The binder covers a patch of its target, a bacterial nuclear transport factor 2 family protein, where an exposed strand edge lies beside several tyrosines, some loops and the charged side of a helix.

Target sequence: MRQQFCSVWPATLAGMLVFAAIPQCGRAQPPSAASDPAPGAPLAQALPSDPGAVVRQLLEAMTSNDPARIRALFAANASQAYGNGPAKSGEDFFRWLDSDIIERGGRVNDPQVVVTGNDVVVTGQYNSRGYTSRADFLFRVEDGRIVSWRMRY

The starting design, an 86-residue minibinder: MEVEAELEVYEDGTATATVTVYDDGEEIFEGTFTADPEEDPILDLPFRVADSDGNLYEIKVTVEAEKDGDEPSAEAEVEVELLYSN

The two are predicted to dock like this:
């Protein structure tokens, strides 16, 4: 039926310590503050500094592959980094955003969003054209705009 | 840092490379890269990861997939470059 060929290229002489990950079933329940306005309620909408709502709008804009909506959610001096590595910001950030996220149609499937103050953690599956990895993103939001995006890897 | 790559070729000619990155024997990242002989027969994509010391690496993955009649075949190449050392 299906034929598979498996070739392995070990790039390292690292130690032979191989342990299977133990599956976990527990999840933290993210808090939710958003709700539909009731009839007759004031026209006040989501708070301008609601970090969870800002990041959820980013995830929606990425899924829609809408470049203008994606870019508009970031501060002009926004930065991006991997792990404890160096950050890129400003024009370098937006070049990265255009080439690595927008042009490749990056999106997060099955996202879980956890908000702590101005910090928002998104986990799930990251997908783009021909590419899949885990998503593990730490965003910081200030004044209704994302000021940093750190991949926690 | 260590990098492992595994290539799987399917009967329809698609090919998936799974690239795993270790820091001191612990897996810190894994990505899958899929080439399709009809749509994207050559996938050439860099990704980046930092180790626990803050060193930043770029891993360039190339996956080529082809199908000659009913005979699928593929090739993968992985290059690692240190971009920043802490």
């Amino acid at each position: 039926m299906r034929q598979q060929f498996c070739s392995v290229w070990p790039a390292t002489l690292a130690g032979m310590l191989v342990f299977a990950a133990i599956p976990q079933c527990g999840r933290a329940q993210p808090p939710s503050a958003a709700s539909d306005p009731a009839p007759g309620a004031p026209l006040a909408q989501a708070l301008p500094s609601d970090p969870g709502a800002v990041v959820r709008q980013l995830l929606e804009a990425m899924t829609s592959n809408d470049p203008a909506r994606i870019r508009a959610l970031f501060a002009a001096n926004a930065s991006q980094a991997y792990g404890n590595g160096p950050a890129k910001s400003g024009e370098d950030f937006f070049r990265w955003l255009d080439s690595d996220i927008i042009e490749r149609g990056g999106r997060v499937n099955d996202p879980q969003v956890v908000v702590t103050g101005n910090d928002v953690v998104v986990t799930g599956q990251y997908n783009s054209r021909g590419y899949t990895s885990r998503a593990d993103f730490l965003f910081r939001v200030e004044d209704g705009r994302i000021v940093s995006w750190r991949m926690r890897y | 840092m260590e990098v492992e790559a595994e290539l799987e070729v399917y009967e329809d000619g698609t090919a998936t490379a799974t690239v795993t990155v270790y820091d001191d024997g612990e897996e810190i990242f894994e990505g899958t890269f899929t080439a399709d002989p009809e749509e994207d027969p050559i996938l050439d994509l860099p990704f980046r990861v930092a180790d626990s010391d803050g060193n930043l690496y770029e891993i360039k993955v190339t996956v080529e997939a082809e199908k000659d009649g009913d005979e699928p075949s593929a090739e993968a190449e992985v290059e690692v470059e240190l971009l920043y050392s802490n």

At the outset, the binder's third strand pairs with the target's backbone at G130 and T132, while its fourth rests against target residues Y82, R104 and Y153. Every structure and effect on binding here is a computational prediction, and none has been measured. Each mutant is made from the best design so far, called the template, and compared with it.

## S52K

Binder loop residue S52 only grazes the target's N84. What is the net effect of S52K on binding?

Prediction: No net effect, so the template stays. The binder shifts, gaining a backbone hydrogen bond from K52 to target N84 and losing one from its I28 to target R134. The two may offset each other.

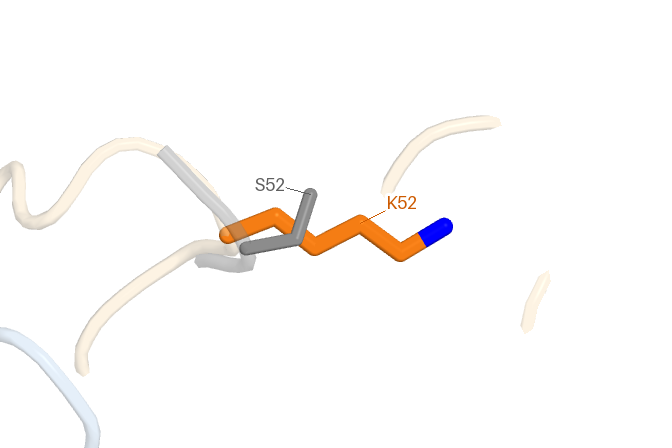
S52K, with the old side chain gray and the new one orange; target residues, blue in these close-ups, are too distant to appear here. In every panel, a dashed line is a polar contact in that particular model; the description keeps to bonds found in a majority of the models.

## L45Y and R48K

On the binder's fourth strand, L45 leans on target R104, while R48 lies against target Y82, near the positive K88. Do L45Y and R48K leave binding better or worse?

Prediction: Better, and this mutant becomes the template. In a shifted pose, Y45 keeps the R104 contact, reaches target Y131 and hydrogen-bonds to target S128. K48 stays on Y82 and forms a salt bridge with target D100. Tyrosine's broad ring and hydroxyl plausibly suit this partly polar patch, and the charge pair may help too, but neither mutation is tested alone.

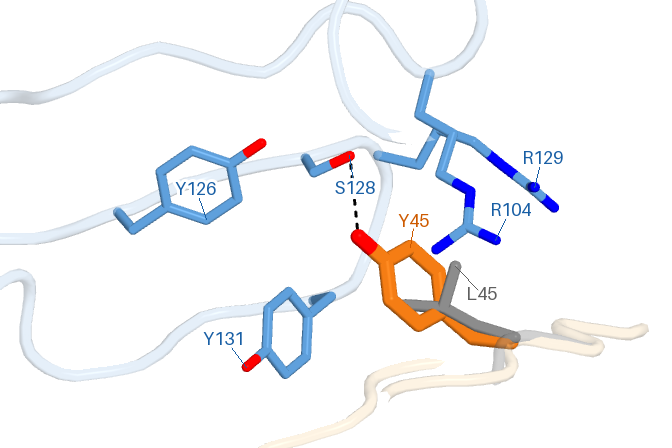
L45Y amid target R104, Y126, S128, R129 and Y131, with the old binder laid onto the new pose.

## F29H

F29, on the binder's third strand, nestles against target Y131, S133 and Y153. Does F29H leave binding intact?

Prediction: Yes, and it improves it, so F29H joins the template. H29 keeps the Y153 contact and hydrogen-bonds to Y131, suggesting that a polar ring suits these tyrosines. The pose also shifts: the binder's first strand pairs with F19 and A21 in the target's N-terminal segment, and binder M1 meets target P23.

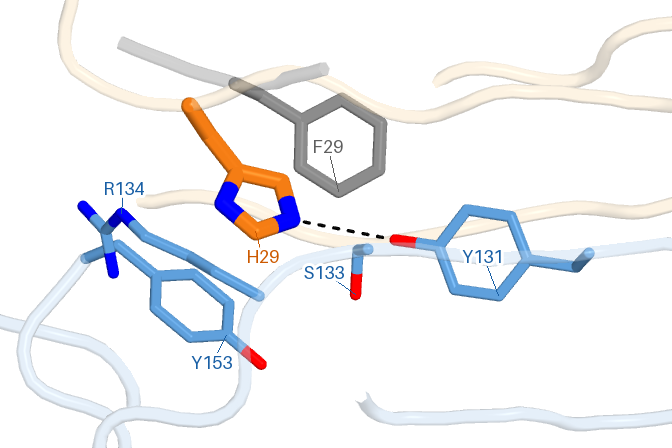
F29H with target Y131, S133, R134 and Y153.

## E30D and E81D

Binder E30 brushes target residues T132 to R134, and E81, on the sixth strand, forms a salt bridge with target R2. Do E30D and E81D affect binding?

Prediction: They seem to: binding weakens. The shorter D81 loses the salt bridge, D30 remains peripheral, and binder H29 loses its hydrogen bond to target Y131 while gaining contact with R134. This mutant alone cannot show which mutation is responsible.

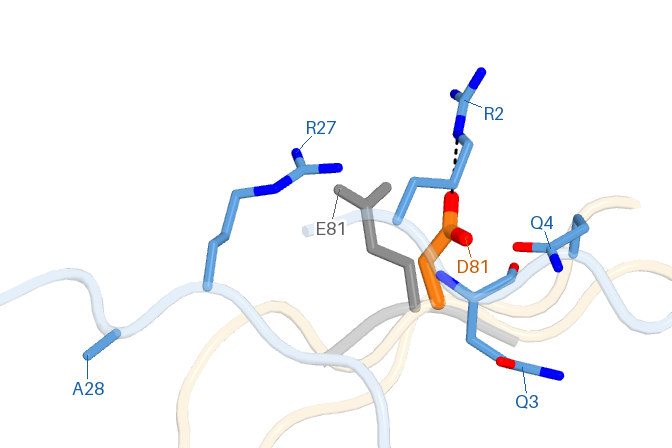
E81D with target R2, Q3, Q4, R27 and A28.

## M1Y and E4W

The binder's M1 touches target P23, and its first-strand E4 touches target A20. With M1Y and E4W, would it hold on more firmly?

Prediction: No, far less firmly. Y1 only skims target V8, W4 finds no steady partner, and the first strand comes unpaired from the target as the pose shifts. One or both rings may be too bulky for this arrangement.

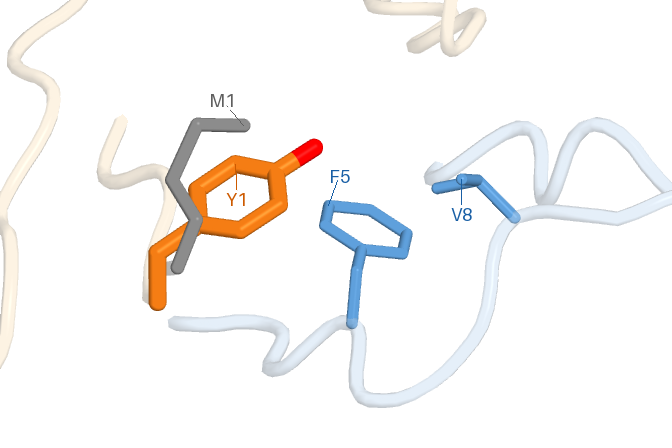
M1Y near target F5 and V8, with the old binder laid onto the new pose.

## D51N

D51, on the binder's fourth strand, makes only glancing contact with target N84. What is the net effect of D51N?

Prediction: A large net loss in binding. The mutant cannot be placed reliably on the target. Asparagine is similar in size but neutral, so the charge may matter, though the contacts do not explain why.

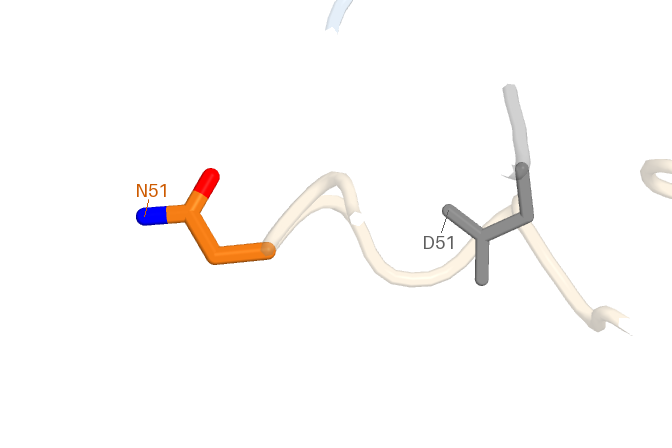
D51N laid onto the earlier design's pose, with no target residue close enough to draw.

## E6V and F33S

The binder's first-strand E6 lies against target M16 and V18, and its third-strand F33 against target Y131. Is binding better or worse with E6V and F33S?

Prediction: Neither; it looks about equal. Both new residues make only faint contact, and binder H29 loses its hydrogen bond to Y131. Apparently neither that bond nor the ring at position 33 is indispensable.

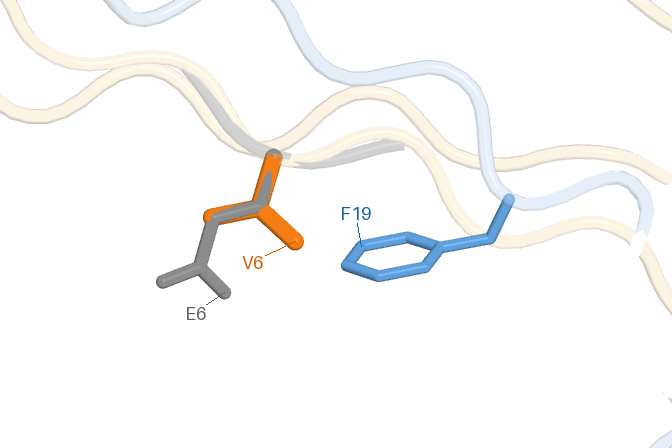
E6V near target F19, with the old binder laid onto the new pose.

## E81D

In the template, binder E81 pairs its charge with target R2. Does E81D alone leave binding intact?

Prediction: Yes, essentially untouched. D81 has no steady target contact, and the pose shifts, undoing the first strand's pairing with the target. The salt bridge looks dispensable, which points to E30D, or the combination, as the cause of the earlier loss.

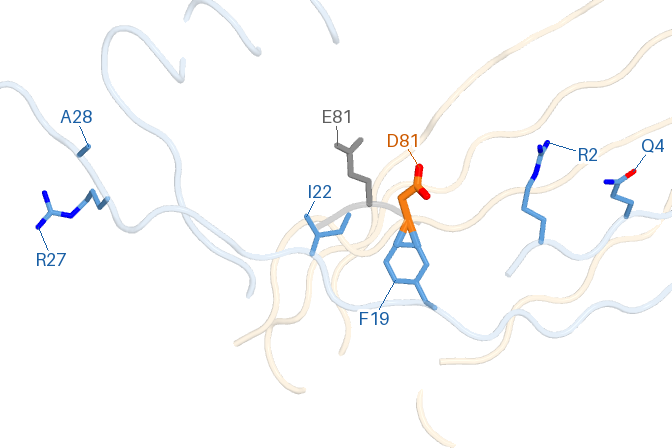
E81D with target R2, Q4, F19, I22, R27 and A28.

## Y84F

Y84, on the binder's sixth strand, sits against target P86. Does removing its hydroxyl through Y84F affect binding?

Prediction: It doesn't appear to. F84 still meets P86, so the ring is probably enough for that contact. The pose shifts and the first-strand pairing again disappears without evident cost.

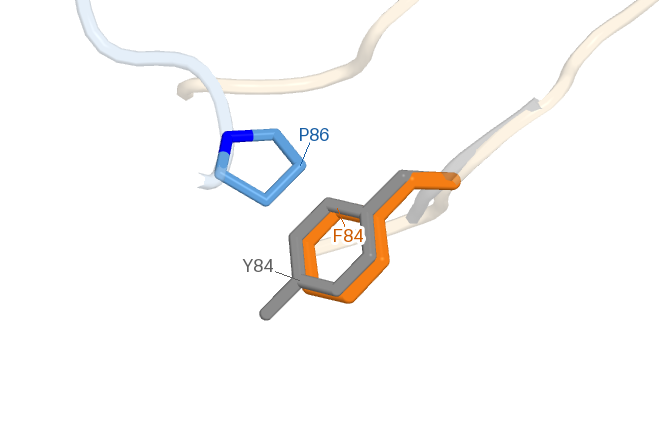
Y84F beside target P86, with the old binder laid onto the new pose.

## D44E and E77K

The binder's fourth-strand D44 just reaches target R129, while its sixth-strand E77 contacts target C6 and V8. Would D44E and E77K give a firmer hold?

Prediction: No, about as firm as before. E44 gains a backbone hydrogen bond to R129, while K77 loses steady contact and the first-strand pairing goes. The mutations could be individually neutral or could cancel out.

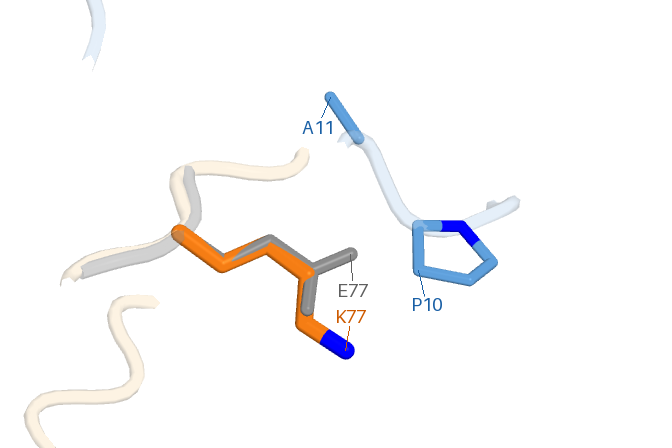
E77K near target P10 and A11, with the old binder laid onto the new pose.

## E11A

E11, in a binder loop, rests on target L13. What does E11A do to binding overall?

Prediction: No net effect. The alanine has no lasting target contact in the shifted pose, suggesting that the glutamate's touch on a hydrophobic leucine contributes little.

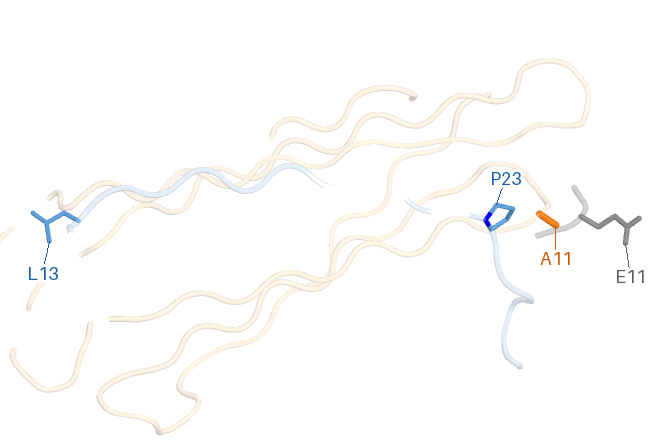
E11A with target L13 and P23.

## A76K

A76, on the binder's sixth strand, tucks against target W9 and pairs with its backbone. Does A76K leave the binder with a stronger or a weaker hold on the target than the template has?

Prediction: Neither; the hold looks about the same. The pose shifts, K76 has no steady partner, and the first strand's pairing is lost. The contacts do not explain why this is tolerated.

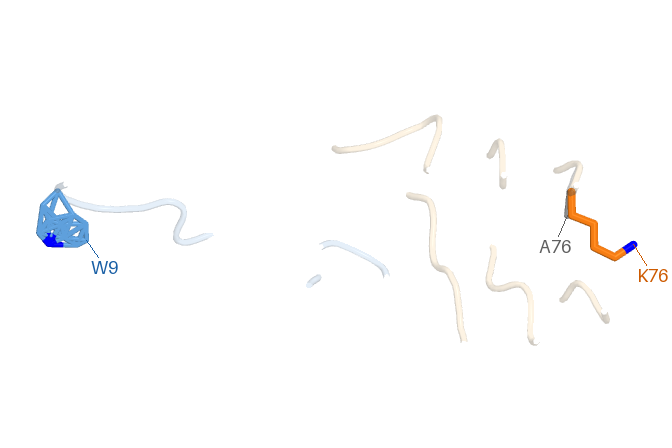
A76K beside target W9.

## P72F

P72, early in the binder's sixth strand, touches target L13. Is binding preserved with P72F?

Prediction: Yes, essentially unchanged. F72 finds no stable contact. The binder shifts, losing the first-strand pairing and bringing its E8 against target Q4, so this part of the target may accept several arrangements.

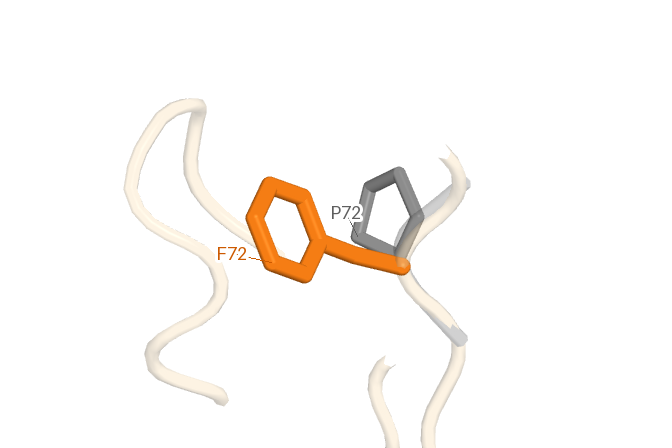
P72F, with the old binder laid onto the new pose and no target residue near enough to draw.

## T34G and L83H

The binder's third-strand T34 pairs with the backbone of target G130, and its sixth-strand L83 contacts target A28. Do T34G and L83H affect binding?

Prediction: They seem to: binding weakens. G34 keeps the backbone bond, but H83 loses contact and the first-strand pairing goes. Flexible glycine may loosen the third strand, or the hydrophobic leucine may be missed; the two cannot be separated here.

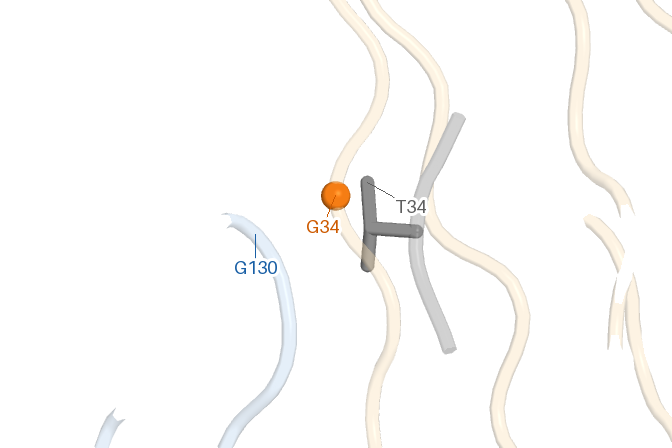
T34G beside target G130.

## M1I and L82Y

Binder M1 rests on target P23, and sixth-strand L82 on target C25. Would the binder grip more firmly with M1I and L82Y?

Prediction: No, far less firmly. Neither new residue keeps steady contact, and binder V49 parts from target Y153. A branched isoleucine or a larger tyrosine may fit poorly against this target loop.

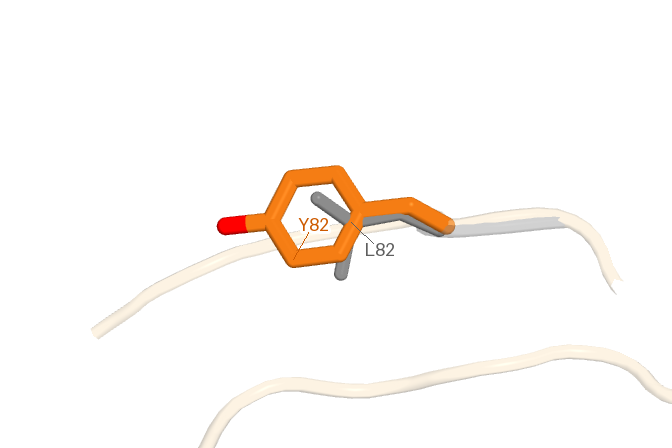
L82Y, with the old binder laid onto the new pose and no target residue near enough to draw.

## V78A

V78, on the binder's sixth strand, pairs with the backbone of target S7 and presses against target W9 and F19. What is the net effect of V78A?

Prediction: A net loss in binding. A78 has no steady target contact, and the first-strand pairing is lost as the pose shifts. Alanine is probably too small to fill the space beside those rings, and it favors strands less than valine does.

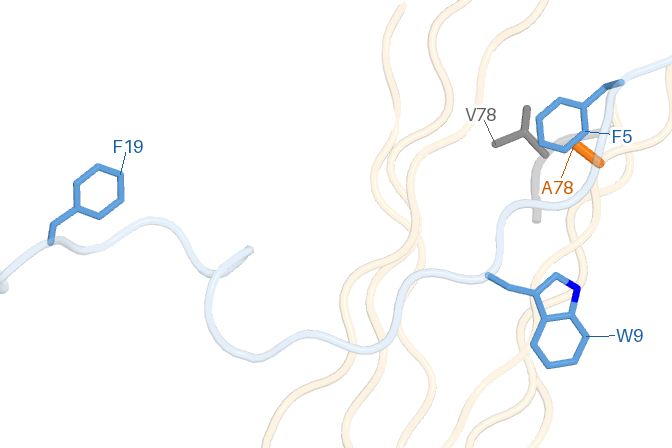
V78A with target F5, W9 and F19.

## What this target wants

The best design carries L45Y, R48K and F29H, and is predicted to bind far better than the start, with a confidently modelled interface.

Final sequence: MEVEAELEVYEDGTATATVTVYDDGEEIHEGTFTADPEEDPILDYPFKVADSDGNLYEIKVTVEAEKDGDEPSAEAEVEVELLYSN

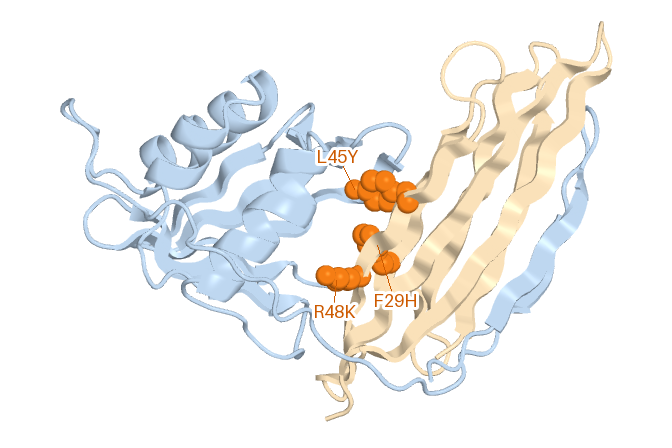
The final complex, with the target pale blue, the binder pale orange and the side chains changed by F29H, L45Y and R48K as orange spheres.

The predictions favor a binder that pairs its positions 32 and 34 with the target's strand edge and surrounds it with side chains that both pack and make polar bonds. That means histidine at 29, by target Y131 and Y153, and the jointly tested pair of tyrosine at 45, by target R104 and S128, and lysine at 48, by target Y82 and D100. At binder position 84, either tyrosine or phenylalanine serves against target P86.

The binder's first and sixth strands also pair with the target's N-terminal segment, where valine is favored over alanine at binder position 78. Many contacts with this segment vanish at no predicted cost, so they deserve less trust.

Above all, the predictions favor keeping binder D51 over asparagine, however slight its contact looks. They also argue against M1Y with E4W and M1I with L82Y, both large losses, and against E30D with E81D and T34G with L83H, though no single mutation in those pairs is shown to be harmful alone.